The target is a type II toxin-antitoxin system HicA family toxin.

Target sequence: MRTRPATPAEVDSWLTVLQQRGHLHHAQSGPDNTWTVQRERHSRPWTLHHPVLAMDWIEELVREIQQENPETRR

Starting nanobody, numbered sequentially along the chain: QVQLVESGGGLVQPGGSLRLSCVASGFTDELDFLSSMGWFRQAPGKEREGLSRITSFGSGYTSYSDSVKGRFTISRDNAKNTVYLQMNSLKPEDTAVYYCARALGTYWQPTDVDYWGQGTQVTVSS

The predicted pose of the binder on its target:
């Protein structure tokens, strides 16, 4: 289950920190609660259409990062 | 060694206030920048429910369950590794054990939590 409620401001902040730490090549907010995201330089851009769906996408990215570094389990 | 230690619980009359504190220690995890800390509660006979959380990054982005929004305020002090829950306008329905928790990612459900505190009792009663 996701954080409730999902807000555009939180989506922006998650995408910003993921990009700053090198886990996301590009992210840009768009009109009407949309975001264009690009995992790697050569990846096709994705458009995320609603804060809830954007947070779900972010969650999946976080889980992939965790699989590469399983610190939550030691 | 990771620890979350709650304090500030107790007995209070309806309409009263309490402030809970949670001190975190031992988090040296490279992914802590993706974490949130915050609060759950569990009343007798009910499932543990998420109340509020605050992210470790940015100025601290917060969210609240509908049952507490407007009455409870979460905040943090990064220098002290402490998260607070200011609980105002308390009702008998708020009687529960309150747990501090930490999770990575965007969800705030019991299954997402990687570390729990031991809990502190809050009782709202005449």

All structures and outcomes here are computed predictions, untested by experiment.

Round 1. What do D29I, L34P, L104N and Y115D together do to the starting binder's predicted affinity?

Result: They lower it sharply, and no reliable pose remains. Binder Leu34 had rested against target Trp14, Leu18, Val62 and Ile65, and binder Leu104 against target Gln66. Proline could spoil that hydrophobic fit and distort CDR1, though no single substitution can be blamed. The starting design remains the parent.

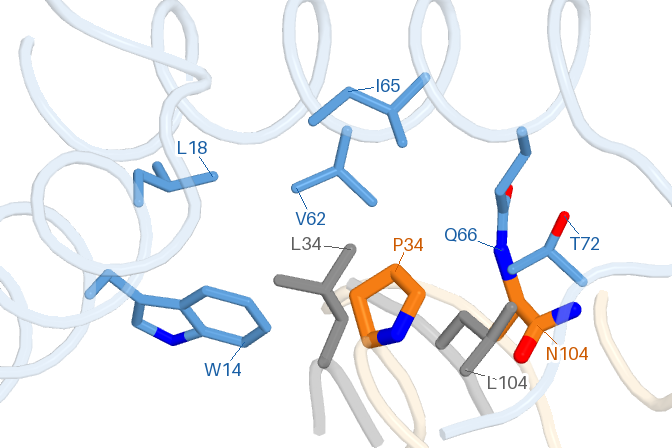
L34P and L104N near target Trp14, Leu18 and Gln66, with old side chains gray, new ones orange and target residues blue. Dashes in these pictures mark polar contacts in a single prediction; only those that persist from model to model count as bonds in the text.

Round 2. How should G105V rank against the parent in predicted binding?

Result: Far below it. Gly105 in the binder's CDR3 only grazes target Trp14, Glu59 and Val62, yet the valine variant cannot be placed confidently. Glycine probably suits a tight space or a backbone turn that a branched residue cannot.

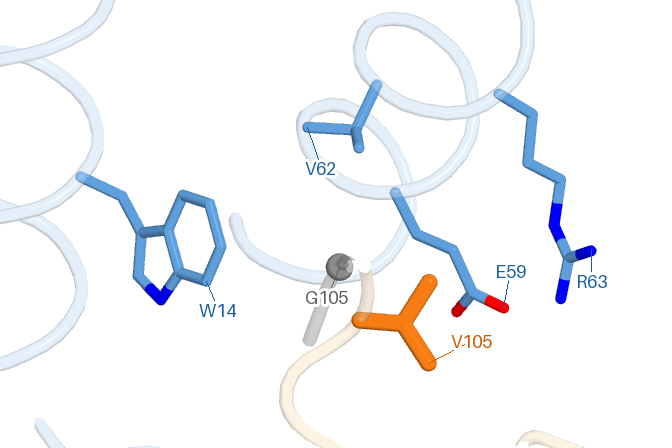
G105V beside target Trp14, Glu59 and Val62.

Round 3. How would F33I change the binder's modelled engagement with the target?

Result: It strengthens engagement, and this variant becomes the parent. Isoleucine in CDR1 meets target Val17 and Arg21, just as phenylalanine did, so the local contacts do not explain the gain. Elsewhere, binder Tyr61 gains a hydrogen bond to target Ser13, while binder Leu31 and Leu34 give up some packing.

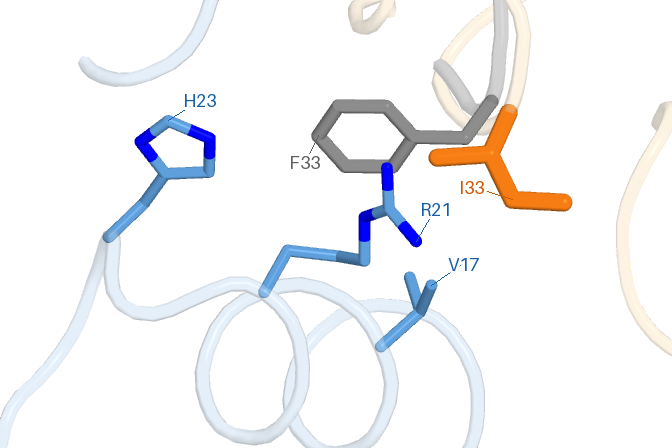
F33I beside target Val17, Arg21 and His23.

Round 4. What does T106I do to the expected affinity?

Result: It raises it and is carried forward. In CDR3, Thr106 lay against target Trp14, Met55 and Ile58. Isoleucine gives up the hydroxyl's hydrogen bonds but keeps that packing and the backbone bond to target Glu59, and also reaches target Ala6. This largely nonpolar patch seems to suit an aliphatic side chain.

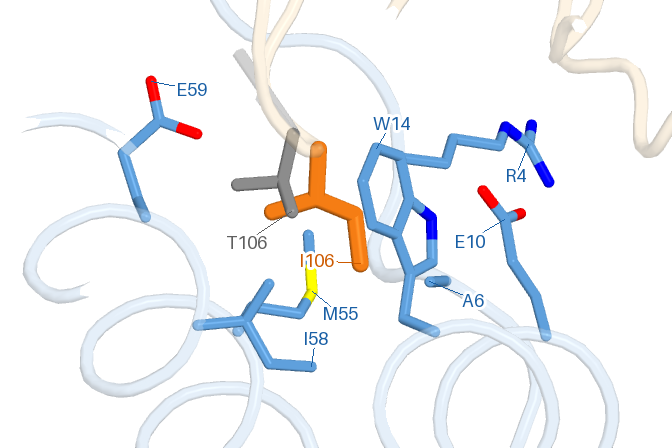
T106I among target Ala6, Trp14, Met55 and Ile58.

Round 5. Where should a variant with Y61F, G105I, Y107F and D112E rank in predicted binding?

Result: Far below the parent, with no dependable pose. The phenylalanines lack the hydroxyls that binder Tyr61 and Tyr107 offered to target Ser13 and Asp56, respectively. Binder Asp112, which paired with target Arg63, is lengthened. Given round 2, replacing binder Gly105 might alone be enough.

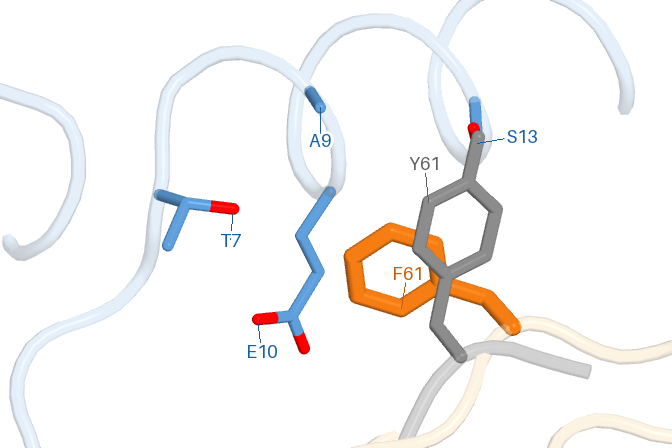
Y61F near target Ala9, Glu10 and Ser13.

Round 6. How would T28V, L104N, G105I and Y107M alter computed engagement?

Result: They weaken it greatly, leaving the binder's placement uncertain. In the parent, Thr28 touches target Arg73, Leu104 touches target Gln66, and Tyr107 donates a hydrogen bond to target Asp56, which methionine cannot do. Crowding at binder position 105 is again plausible, but is not isolated.

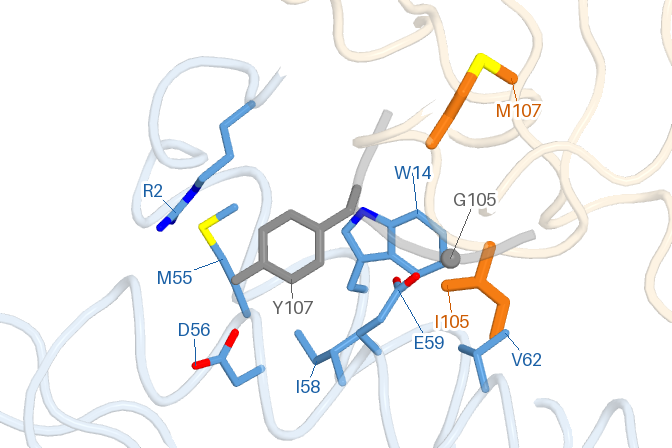
Y107M and G105I laid onto the parent's pose, near target Trp14, Asp56 and Glu59.

Round 7. What do I33Y, S36L, G58D and Y61D do to predicted affinity?

Result: They raise it, and all pass into the new parent. In CDR1, Tyr33 keeps the contacts with target Val17 and Arg21 and adds a hydrogen bond to His23, while binder Leu36 settles against target Trp14, which serine only brushed. In CDR2, Asp61 loses target Ala9 but still meets Glu10 and bonds to Ser13; binder Asp58, like the glycine before it, has no lasting contact. This round cannot apportion the credit.

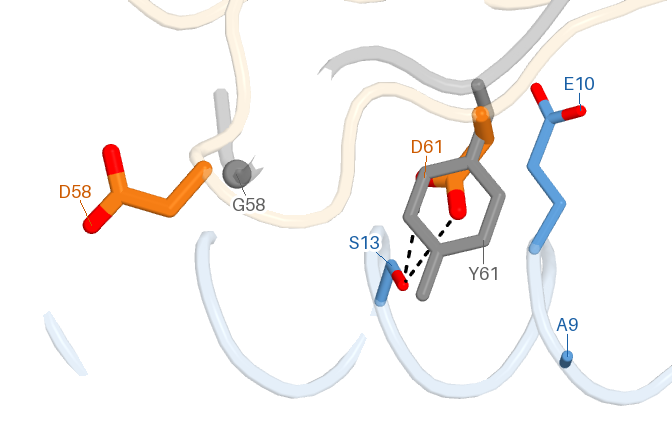
Y61D and G58D with target Ala9, Glu10 and Ser13.

Round 8. How should the combination of T55K, G105I, Y107N and W108N rank in modelled binding?

Result: Far below the parent, without a trustworthy pose. Lysine brings a charge where binder Thr55 met target Trp14, and asparagine removes the Tyr107 ring that lay along target Arg2, Met55 and Glu59. Binder Trp108 had no stable target contact. With binder Gly105 also replaced, the causes cannot be separated.

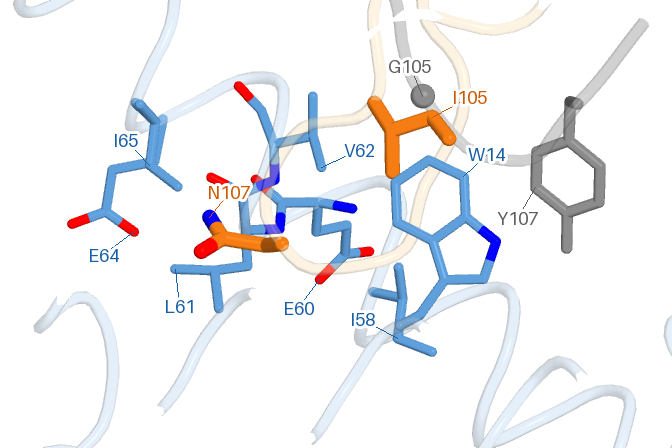
Y107N and G105I laid onto the parent's pose, with target Trp14, Ile58 and Val62.

Round 9. How would E30D, L31S, Y33F and Y107S affect predicted engagement?

Result: They weaken it severely, and no convincing complex forms. The serines strip away the bulk that binder Leu31 set against target Ile65, Gln66 and Thr72, and that binder Tyr107 set against target Met55. Hydrogen bonds to target His23, Asp56 and Asn69 are also at stake, so several losses may add up.

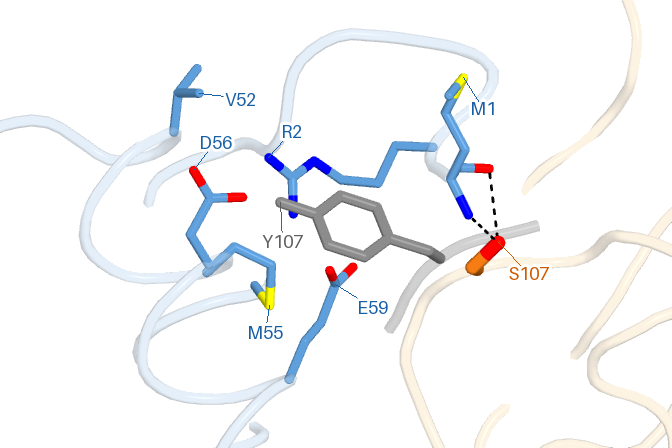
Y107S near target Arg2, Met55, Asp56 and Glu59.

Round 10. What does Q109S do to computed affinity?

Result: Nothing meaningful; it holds steady and the parent is kept. Gln109 in CDR3 leans on target Met1, which the shorter serine scarcely reaches. This contact with the tip of the target chain appears to contribute little.

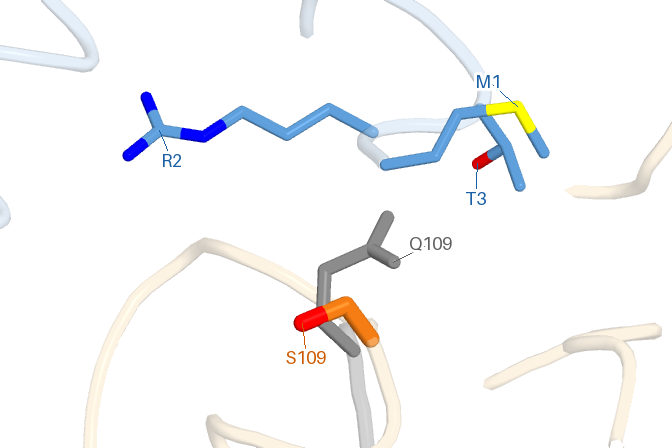
Q109S beside target Met1, Arg2 and Thr3.

Round 11. Where should D61P stand relative to the parent in predicted binding?

Result: Far below it. Binder Asp61 touched target Glu10 and hydrogen-bonded to Ser13; proline sits against target Ser13 and Trp14 without that bond. The pose shifts, and binder Leu31 leaves target Ile65 and Gln66. Proline's rigid backbone may reshape CDR2 enough to disturb CDR1's fit as well.

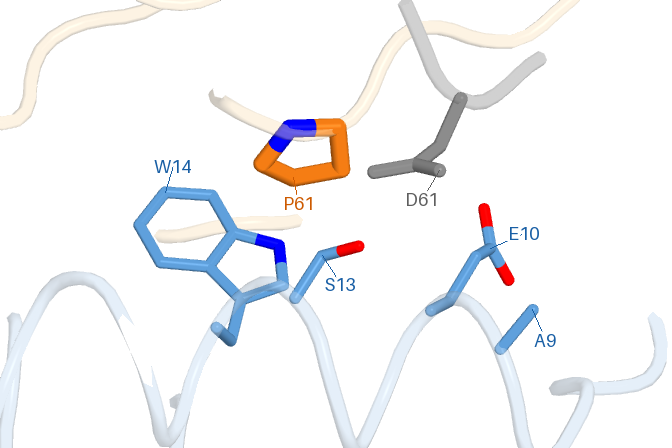
D61P near target Glu10, Ser13 and Trp14.

Round 12. How would E30L change modelled engagement?

Result: It weakens it greatly, leaving no reliable pose. Glu30 in CDR1 lies near the like-charged target Glu71, but also hydrogen-bonds to target Asn69. Leucine removes both the repulsion and the bond, suggesting that a polar partner for this target loop matters more than relieving the charge.

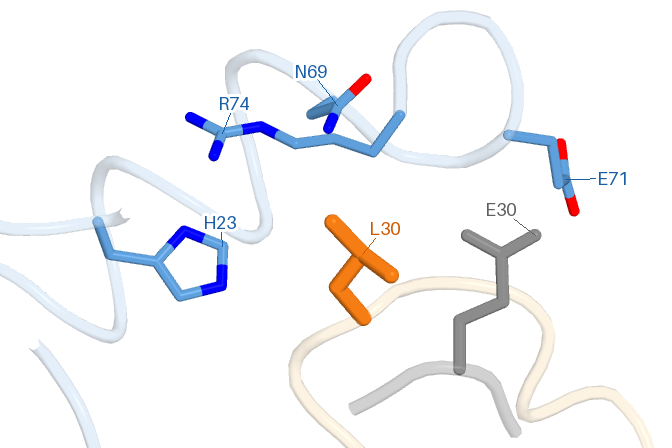
E30L near target Asn69 and Glu71.

Round 13. What does S59R do to the expected affinity?

Result: It lowers it steeply. Ser59 in CDR2 forms a hydrogen bond with target Ser13, whereas the arginine variant finds no settled placement. A long, charged side chain probably cannot fit where the serines approach so closely.

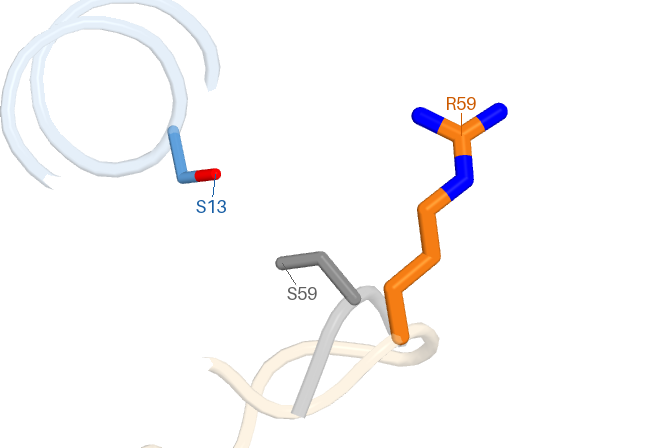
S59R beside target Ser13.

Round 14. How should L34D rank against the parent in computed binding?

Result: Far below it, with no credible pose. Binder Leu34 nestles among Trp14, Leu18 and Val62 on the target's helices. Aspartate would have to shed water to bury its charge in this hydrophobic patch, a likely reason for the loss.

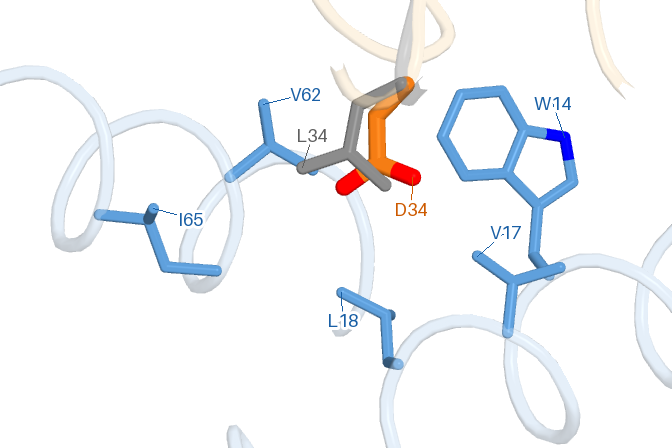
L34D laid onto the parent's pose, among target Trp14, Leu18 and Val62.

Round 15. How would Y33W alter predicted engagement?

Result: It weakens it greatly. Tryptophan keeps target Val17 and Arg21 and spreads onto Leu18 and Ile65, but touches His23 without hydrogen-bonding to it. Meanwhile binder Leu31 loses target Ile65, and binder Leu34 loses target Leu18. The larger ring seems to win its contacts by displacing its neighbours.

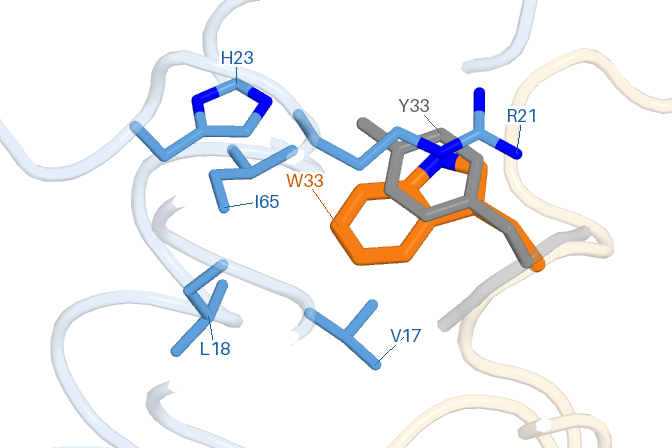
Y33W among target Val17, Leu18, Arg21, His23 and Ile65.

Round 16. What do L36V, F57V, D61A and D112W do to modelled affinity?

Result: They lower it sharply, and the pose becomes uncertain. The valines shrink binder side chains that covered target Trp14, alanine cannot keep aspartate's bond to target Ser13, and tryptophan adds bulk near target Glu59. Any of these could contribute.

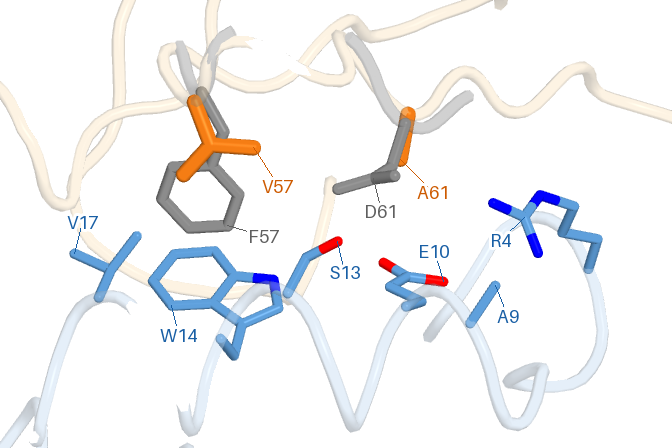
F57V and D61A near target Glu10, Ser13, Trp14 and Val17.

Round 17. Where should F57L rank in predicted binding?

Result: Far below the parent. Leucine in CDR2 meets target Ser13, Trp14 and Val17 as phenylalanine did, so the local partners do not explain the drop. Elsewhere, binder Glu30 and Leu104 lose hydrogen bonds to target Asn69 and Arg63, respectively. The flat aromatic ring may help seat the whole binder.

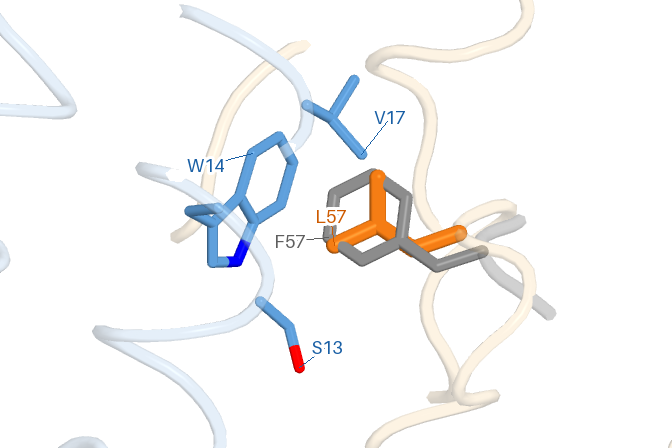
F57L against target Ser13, Trp14 and Val17.

Round 18. How would Y33F change computed engagement?

Result: It weakens it. Phenylalanine preserves the packing against target Val17 and Arg21 but cannot hydrogen-bond to His23, and binder Glu30 also loses its bond to target Asn69. Because only the hydroxyl is removed, this suggests that the bond to target His23 is useful.

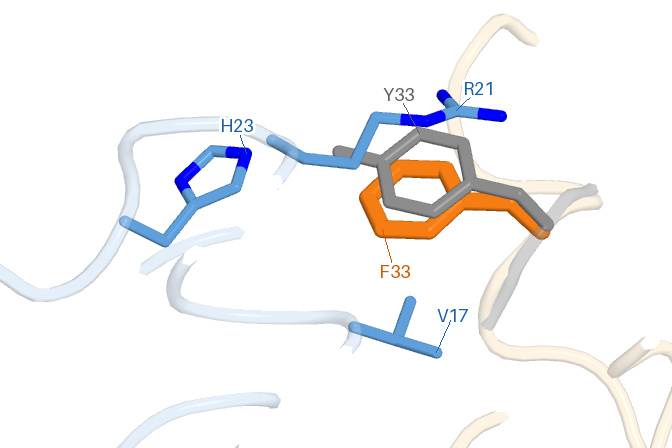
Y33F beside target Val17, Arg21 and His23.

Round 19. What do L31W, L104T, I106Y and Q109D do to predicted affinity?

Result: They lower it greatly. Binder Trp31 retains only target Ile65, binder Thr104 trades a backbone bond to target Arg63 for a bond to Gln66, and binder Asp109 merely skims target Met1 and Arg2. Binder Tyr106 hydrogen-bonds to target Glu10, which loses its salt bridge with binder Arg53. Tyrosine may compete for that glutamate, but its effect is not isolated.

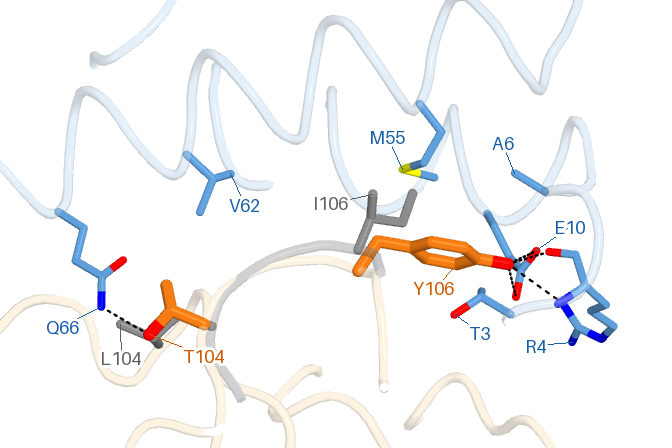
I106Y and L104T with target Ala6, Glu10, Met55 and Gln66.

The best design overall comes from round 7. It differs from the start by F33Y, S36L, G58D, Y61D and T106I, and is predicted to bind far better.

Final sequence: QVQLVESGGGLVQPGGSLRLSCVASGFTDELDYLSLMGWFRQAPGKEREGLSRITSFDSGDTSYSDSVKGRFTISRDNAKNTVYLQMNSLKPEDTAVYYCARALGIYWQPTDVDYWGQGTQVTVSS

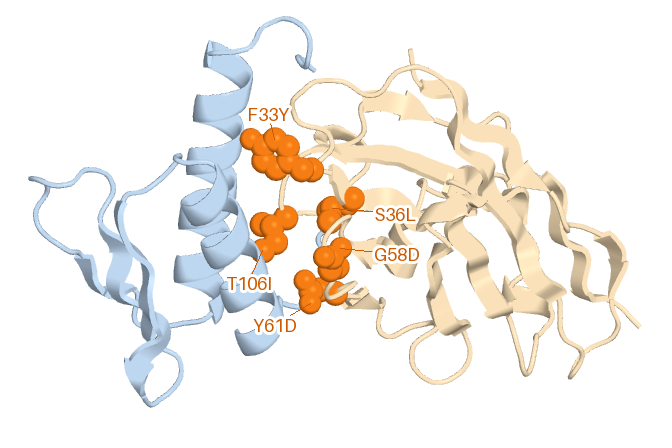
The whole final complex, with the target pale blue, the binder pale orange and side chains that differ from the start as orange spheres.

The predictions favor a binder that covers target Trp14 and the surrounding helical surface with well-fitted hydrophobic side chains. On the binder, that means leucine at 34, phenylalanine at 57 and isoleucine at 106, with Leu31 and Leu36 adding contacts whose value is not isolated. At binder position 33, tyrosine is preferred to phenylalanine or tryptophan, apparently because it combines packing with a bond to target His23.

Around this core, the predictions favor polar partners: binder Glu30 for target Asn69, and binder Ser59 and Asp61 for target Ser13. The best design also pairs its Arg53 with target Glu10 and its Tyr107 with target Asp56, though neither is varied alone. Binder position 105 is best left as glycine, while 109 tolerates serine. The changes to avoid in the binder are a negative charge at 34, a long charged side chain at 59, proline at 61, a nonpolar replacement at 30, and extra bulk that pushes neighbouring residues off the target.